Researcher: The surface this antibody Fv covers is made of two loop stretches and the neighbouring helices on a UPF0033 domain-containing protein from a Poribacteria bacterium.

The target sequence is: MSDDAQDGPTTVIDARGLQCPMPLVRASQAAKELSEGEWLKVLATDRGSVPDFRAWIDGRAEYELLSQDEETGDDGRTVYIHHVKRV

The starting Fv is: VH: QVQLVQSGGGLVQPGGSLRVSCAASGFTFTDYFMDWVRQAPGKGFEWVGRSGSKAYDYTTEYAASVRGRFTISRHTSEDLLYLELNTVKTEDTAVYFCARASFFITPDDGYILTIDIWGQGTMVTVSS VL: DIQMTQSPSSVSASVGDRVIITCRASQGIDSVLAWYQQKPGRAPRLLIYDASSLHSGVPSRFSGRGSGTEFTLTINSLQPEDFATYYCQQSFYSPSTFGGGTKVEIK

What does that surface offer a binder?

Modeller: One target loop runs from G17 through L18, Q19 and C20 to P21, with M22 in the adjoining helix. It offers exposed backbone and mostly nonpolar side chains. Beside it lies a more charged patch, with target D46 in a loop and R47, G48, P51 and D52 in a helix. VL mainly meets the stretch from G17 to Q19, along with M22, while VH covers C20, P21 and the charged patch.

All structures and binding effects here are computed predictions, with no experimental measurement behind them. Numbering runs sequentially along each chain, and binder residues are marked VH or VL. Each mutant is compared with the parent sequence, meaning the best design so far.

Researcher: What happens with VH Y56T, in CDR-H2?

Modeller: Predicted binding is reduced. The tyrosine lies against target P51 and D52 and hydrogen-bonds to D52. With threonine, the prediction does not settle on a reliable binding arrangement, so its contacts cannot be described. Threonine also has a hydroxyl, but probably lacks the reach and the broad face of the ring. The parent sequence stays.

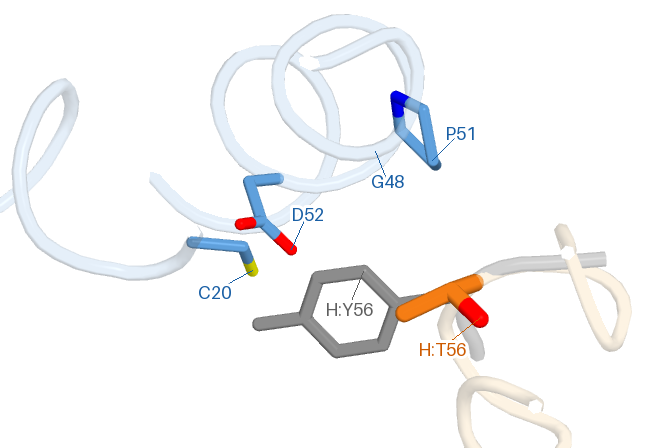
VH Y56T is shown with target C20, G48, P51 and D52, with the old side chain gray, the new one orange and target residues blue. Dashes in these pictures mark polar contacts in a single prediction; the text follows the consensus of the predictions, so the two can differ.

Researcher: And VH T59V, in the same loop?

Modeller: This mutant outperforms in silico and becomes the parent sequence. Threonine only grazes target R47 and G48. Valine grazes those and P51 too, while the framework residue VH E61 gains contact with target D46. Trading a hydroxyl for a methyl at nearly the same size may suit the nonpolar proline and the hydrocarbon stem of the arginine, though these contacts are faint.

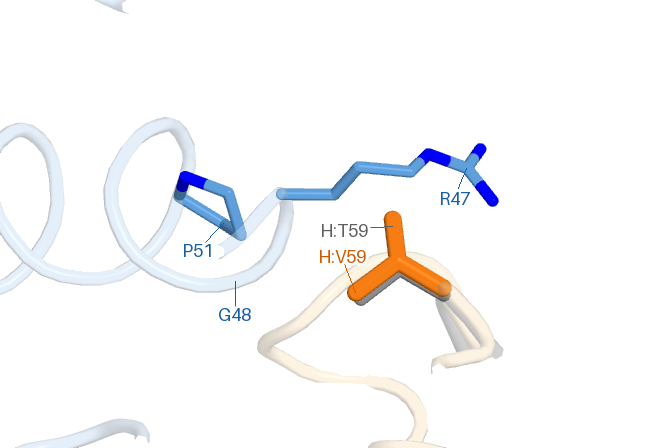
VH T59V is shown beside target R47, G48 and P51.

Researcher: What does VL S94N do in CDR-L3?

Modeller: Predicted binding is essentially unchanged. Serine and asparagine both rest against target Q19 and make a backbone-to-backbone hydrogen bond with target G17. That bond needs no particular side chain, and the new amide finds no partner of its own here. The swap is not kept.

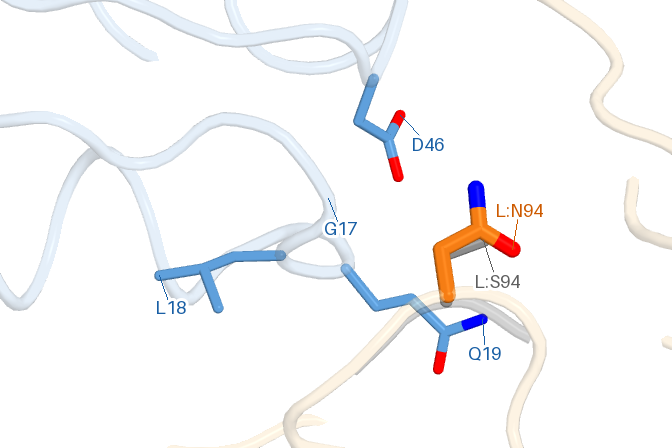
VL S94N is shown with target G17, L18, Q19 and D46.

Researcher: How about VH Y111A, in CDR-H3?

Modeller: Computed binding goes up, and the alanine is carried forward. In the parent sequence the tyrosine only brushes target P21 and V25, and alanine brushes these plus M22. Such light contacts don't explain the gain. Possibly the bulky ring contributes little and the loop sits more easily without it.

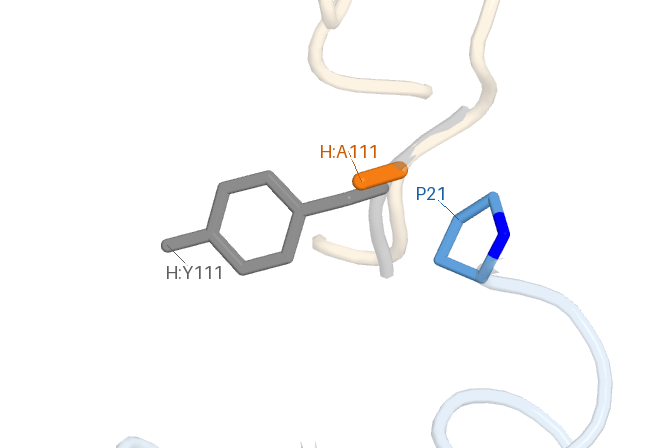
VH Y111A is shown next to target P21.

Researcher: What does VL S94N do with that alanine in place?

Modeller: It is predicted to be harmless, with no clear benefit. The backbone bond to target G17 and the contact with Q19 are the same for either residue. Elsewhere, VH R67 is no longer close to the like-charged target R77, but that makes no evident difference. The parent sequence keeps its serine.

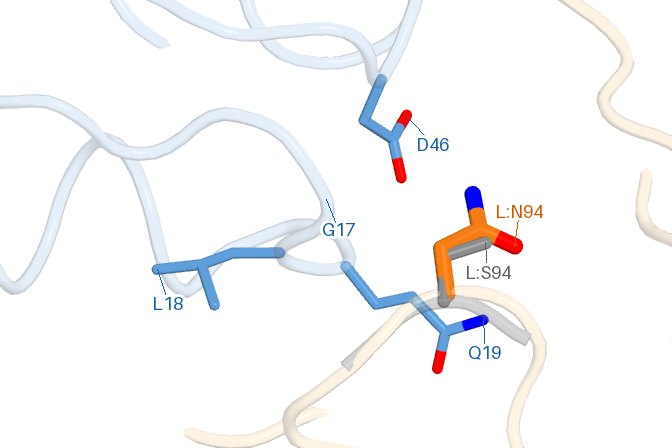
VL S94N is shown among target G17, L18, Q19 and D46.

Researcher: What about VL S96V, further along CDR-L3?

Modeller: Predicted binding is sharply reduced, so it is dropped. Both serine and valine make only glancing contact with target Q19. VH F103 gains contact with target C20, and VH E61 loses its contact with target D46. These shifts hardly account for so large a fall. A branched side chain may be awkward here, near where VL meets VH.

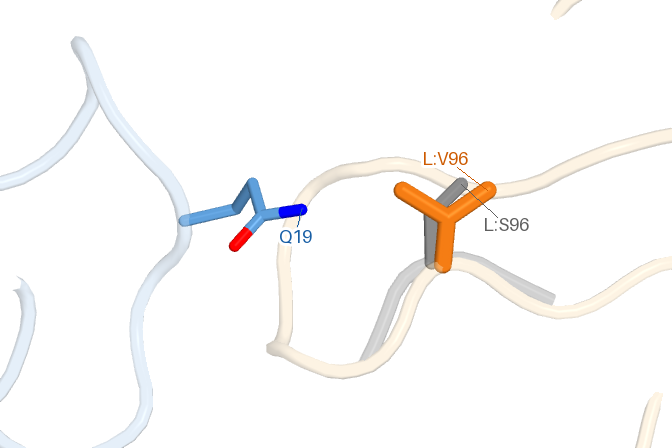
VL S96V is shown beside target Q19.

Researcher: And VL S91Y, also in CDR-L3?

Modeller: That swap is expected to hurt, and it is left out. Serine lightly touches target Q19 and M22, whereas tyrosine, for all its size, only skims Q19. VH E61 also comes off target D46, and VH R67 moves away from target R77. The ring adds bulk without finding a surface to cover, which may disturb the fit around it.

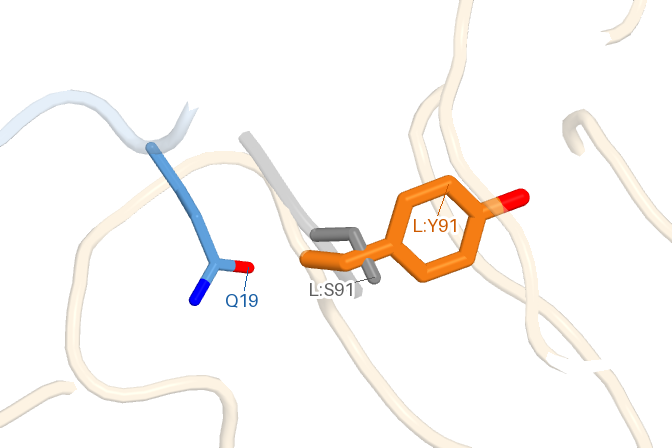
VL S91Y is shown beside target Q19.

Researcher: What comes of VH G52Y, in CDR-H2?

Modeller: Predicted binding is improved, making this the parent sequence. Glycine has no lasting contact with the target. Tyrosine hydrogen-bonds to target D46 and lies against G48, whose lack of a side chain leaves a flat spot for a ring. VH F103 also gains contact with target C20.

Meanwhile, VH E61 gives up its contact with target D46 and its hydrogen bond to the R47 backbone. The target's aspartate thus trades a nearby negative charge for a neutral hydrogen-bond donor, which plausibly contributes to the gain.

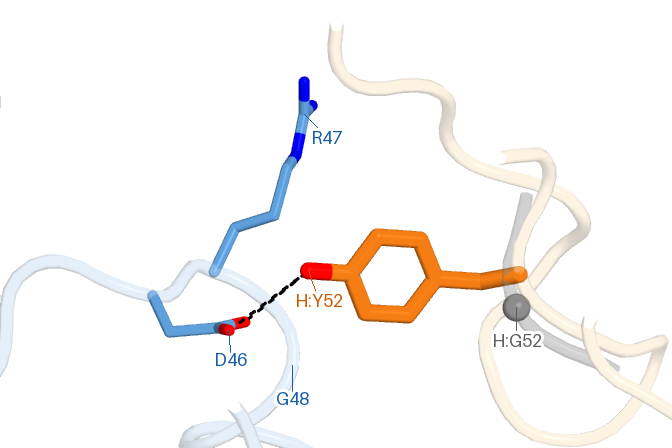
VH G52Y is shown with target D46, R47 and G48.

Researcher: What about VH I112V + VL S94N?

Modeller: The pair is predicted to be helpful, and both swaps are carried forward. In CDR-H3, isoleucine grazes target P21 and M22, and the shorter valine only P21. The asparagine keeps the serine's contacts and now adds hydrogen bonds to target Q19 and D46, as suits an amide that can both donate and accept. VH R50 also gains a hydrogen bond to target Q19.

That polar network is an appealing explanation, but the credit can't be divided. The asparagine alone is neutral in earlier backgrounds lacking VH Y52, and the valine never appears as a single swap.

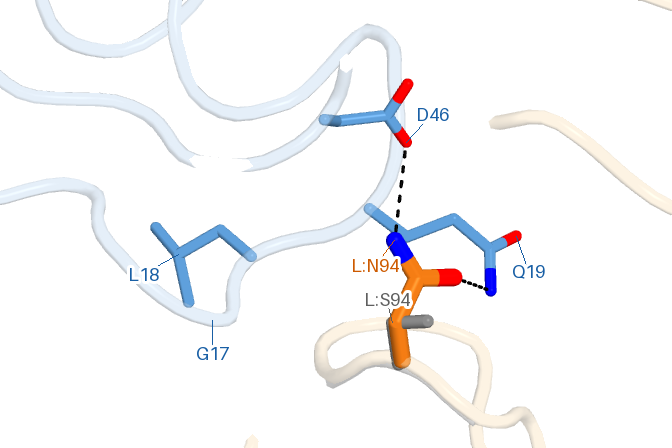
VL S94N is shown with target G17, L18, Q19 and D46 around it.

Researcher: How does VH Y52R + VL F92L fare?

Modeller: It underperforms badly in silico, and neither swap is kept. Arginine forms a salt bridge with target D46 in place of the tyrosine's hydrogen bond, but loses the contact with G48. VH E61 loses its salt bridge and packing with target R47, and VH Y56 comes off target C20.

In CDR-L3, leucine retains the phenylalanine's contacts with target L18 and M22 and its backbone bond to Q19, and VL S91 gains a backbone hydrogen bond involving Q19. The visible losses cluster on the VH side, although the leucine can't be cleared of blame.

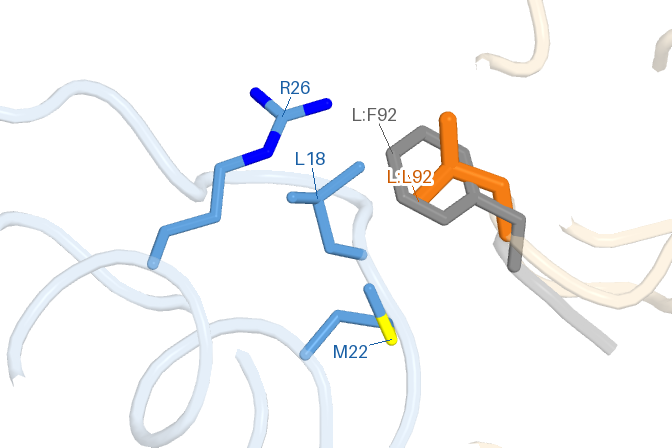
VL F92L is shown with target L18, M22 and R26.

Researcher: And VH Y52D by itself?

Modeller: Computed binding goes down steeply. Aspartate makes no hydrogen bond to target D46 and scarcely reaches G48, and VH E61 again loses its salt bridge and packing with target R47. A short, negative side chain is probably a poor neighbour for the target's own aspartate. The tyrosine stays.

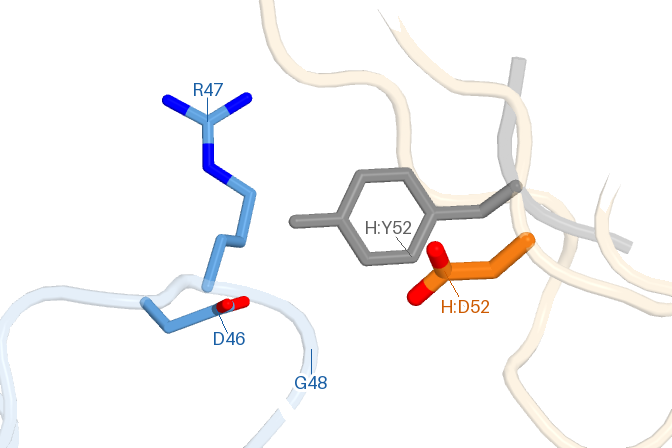
VH Y52D is shown with target D46, R47 and G48.

Researcher: What happens with VL Y93Q + VL S96E, both in CDR-L3?

Modeller: Together they are predicted to be very harmful, so the parent sequence stands. Tyrosine rests on target L18, while glutamine merely skims G17, L18 and Q19. Glutamate turns the serine's faint contact with target Q19 into a hydrogen bond, and VL S91 gains a backbone bond there, but VL N94 loses its hydrogen bonds to target Q19 and D46. The new bonds seem not to repay the lost nonpolar cover and the disturbed network. Either swap could be responsible.

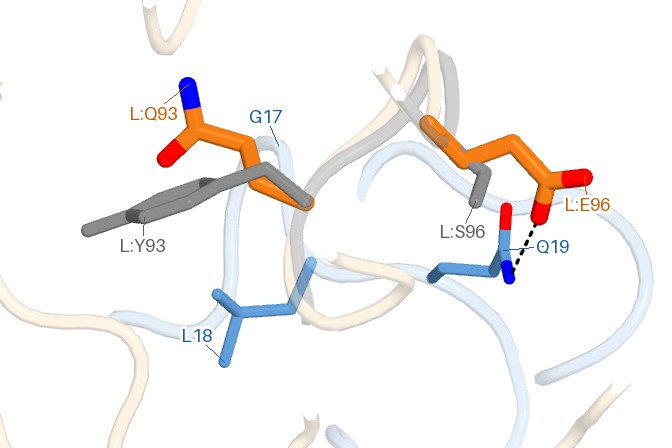
VL Y93Q + VL S96E is shown with target G17, L18 and Q19.

Researcher: And VH F103P + VL S91V?

Modeller: This mutant falls far below the parent sequence in predicted binding and is set aside. In CDR-H3, phenylalanine covers target C20 and P21, whereas proline holds no stable contact and may also bend the loop. Valine, like serine, only brushes target Q19. VL Y93 gains a backbone hydrogen bond involving Q19, but VL N94 loses its bonds to target Q19 and D46, and VH Y52 leaves target G48. Losing the ring is a likely cost, though these swaps are not separated.

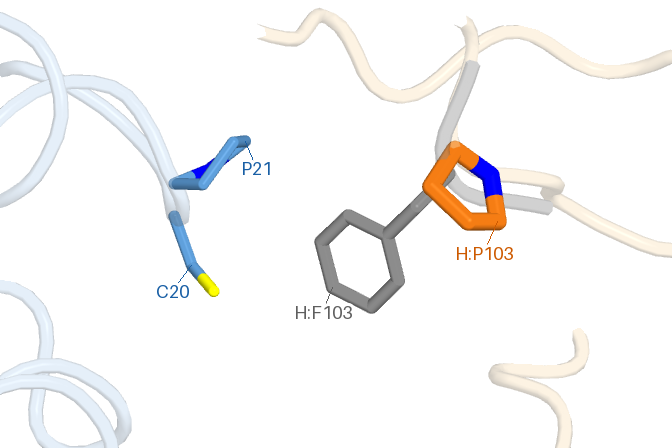
VH F103P is shown with target C20 and P21.

Researcher: What does VH Y52G do, restoring the starting residue?

Modeller: It is expected to hurt, and is not adopted. The tyrosine's contacts with target D46 and G48 vanish. VH E61 returns to the like-charged D46 and regains its hydrogen bond to the target R47 backbone, but loses the salt bridge. VH R50 loses its bond to target Q19, and VH Y56 its contact with target C20. This suggests the tyrosine also helps to position its neighbours.

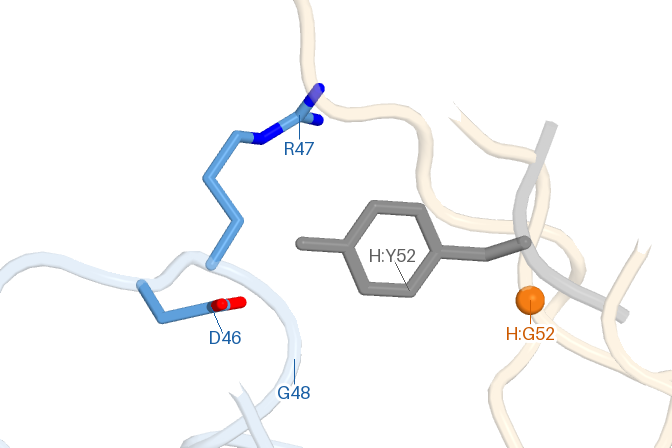
VH Y52G is shown with target D46, R47 and G48.

Researcher: And VH Y52L?

Modeller: Predicted binding is greatly reduced, so the tyrosine remains. Leucine cannot hydrogen-bond to target D46 with its side chain and only grazes G48. VH E61 sits near D46 again and loses both packing and salt bridge with target R47. Nonpolar bulk alone seems insufficient. Leucine and aspartate both fare worse than glycine, perhaps because they take up room without supplying the flat ring and its donor.

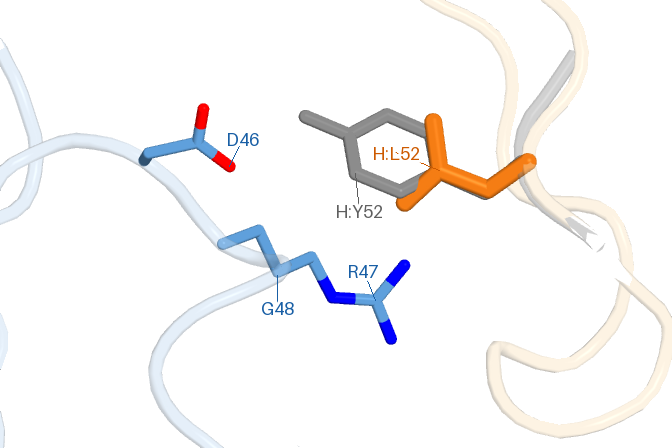
VH Y52L is shown with target D46, R47 and G48.

Researcher: What about VH Y56L + VL S91T?

Modeller: The combination underperforms in silico by a wide margin and is dropped. In this parent sequence the tyrosine spans target C20, G48, P51 and D52 and hydrogen-bonds to D52. Leucine keeps only G48 and P51. Threonine gains a backbone hydrogen bond involving target Q19, which serine just brushes, while VL N94 loses its bonds to target Q19 and D46. Both swaps come with possible costs, so neither takes sole blame.

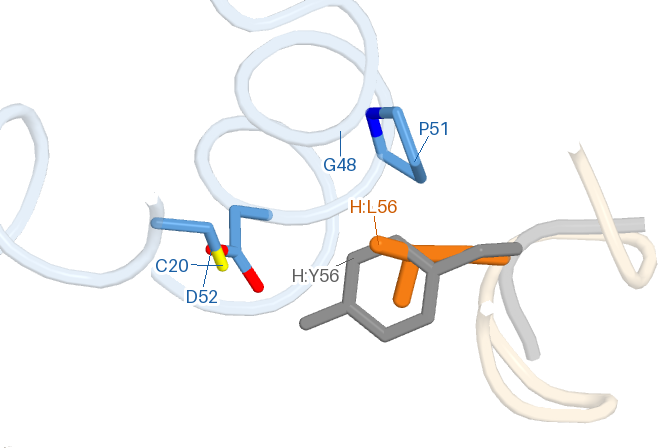
VH Y56L is shown with target C20, G48, P51 and D52.

Researcher: How does VL F92Y do?

Modeller: Computed binding stays about level. Either ring lies against target L18 and M22, and the backbone bond to Q19 persists. The added hydroxyl seems to be tolerated without finding a partner. The parent sequence keeps phenylalanine.

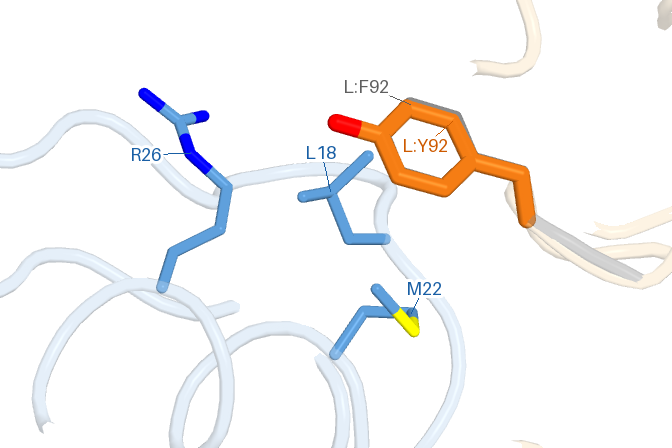
VL F92Y is shown with target L18, M22 and R26.

Researcher: And VH Y56F?

Modeller: Computed binding drops a long way, and the swap is not kept. Phenylalanine covers the same target residues, C20, G48, P51 and D52, but the hydrogen bond to D52 is gone. Only the hydroxyl differs, so that bond appears important, perhaps because the ring otherwise shields a carboxylate from water without giving it a partner. Together with the threonine result, this suggests the position needs a donor held at the end of a long side chain.

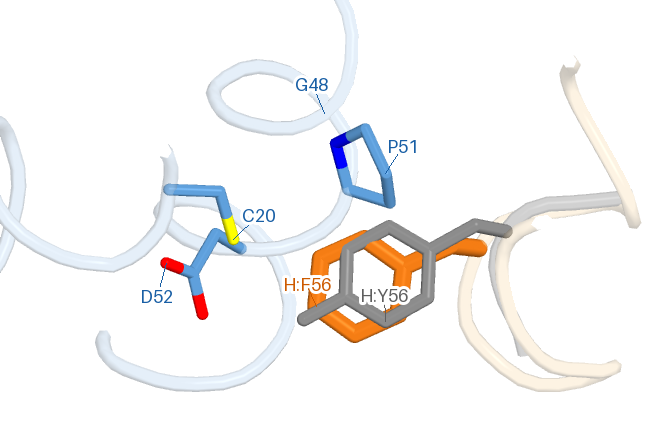
VH Y56F is shown with target C20, G48, P51 and D52.

Researcher: Which design comes out best overall?

Modeller: The one carrying VH G52Y + VH T59V + VH Y111A + VH I112V + VL S94N. Its predicted binding is much improved over the start, and its interface is modelled with confidence.

Its sequence is: VH: QVQLVQSGGGLVQPGGSLRVSCAASGFTFTDYFMDWVRQAPGKGFEWVGRSYSKAYDYVTEYAASVRGRFTISRHTSEDLLYLELNTVKTEDTAVYFCARASFFITPDDGAVLTIDIWGQGTMVTVSS VL: DIQMTQSPSSVSASVGDRVIITCRASQGIDSVLAWYQQKPGRAPRLLIYDASSLHSGVPSRFSGRGSGTEFTLTINSLQPEDFATYYCQQSFYNPSTFGGGTKVEIK

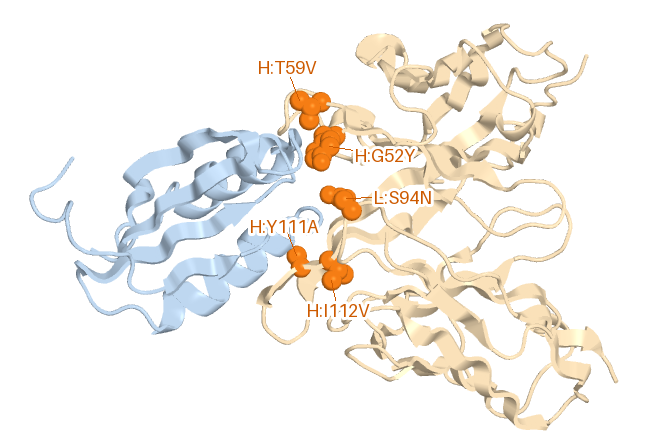
The whole final complex is shown with the target pale blue, the binder pale orange and the side chains that differ from the start as orange spheres.

Researcher: So what does this target want from a binder?

Modeller: The predictions favor tyrosines at VH 52 and VH 56, each laying a ring on the target and offering a hydroxyl to an aspartate, D46 and D52 respectively. Between those acids, target R47 is met by a salt bridge from VH E61 and the nonpolar side chain of VH V59.

The best design covers target C20 with VH F33 and VH F103, the latter also reaching P21. VL V32, VL F92 and VL Y93 share the cover of target L18 and M22, and either phenylalanine or tyrosine serves at VL 92. The CDR-L3 backbone pairs with target G17 and Q19, while VL N94 and VH R50 supply polar partners for Q19. Alanine is favored at VH 111, and valine at VH 112 in company with VL N94.

The predictions argue against replacing either CDR-H2 tyrosine, putting a negative charge near target D46, or enlarging the serines at VL 91 and VL 96. Mutants that remove the ring at VH 103 or VL 93 also do poorly, though each carries a second swap. A new salt bridge or hydrogen bond is no assurance of better predicted binding when the contacts around it are lost.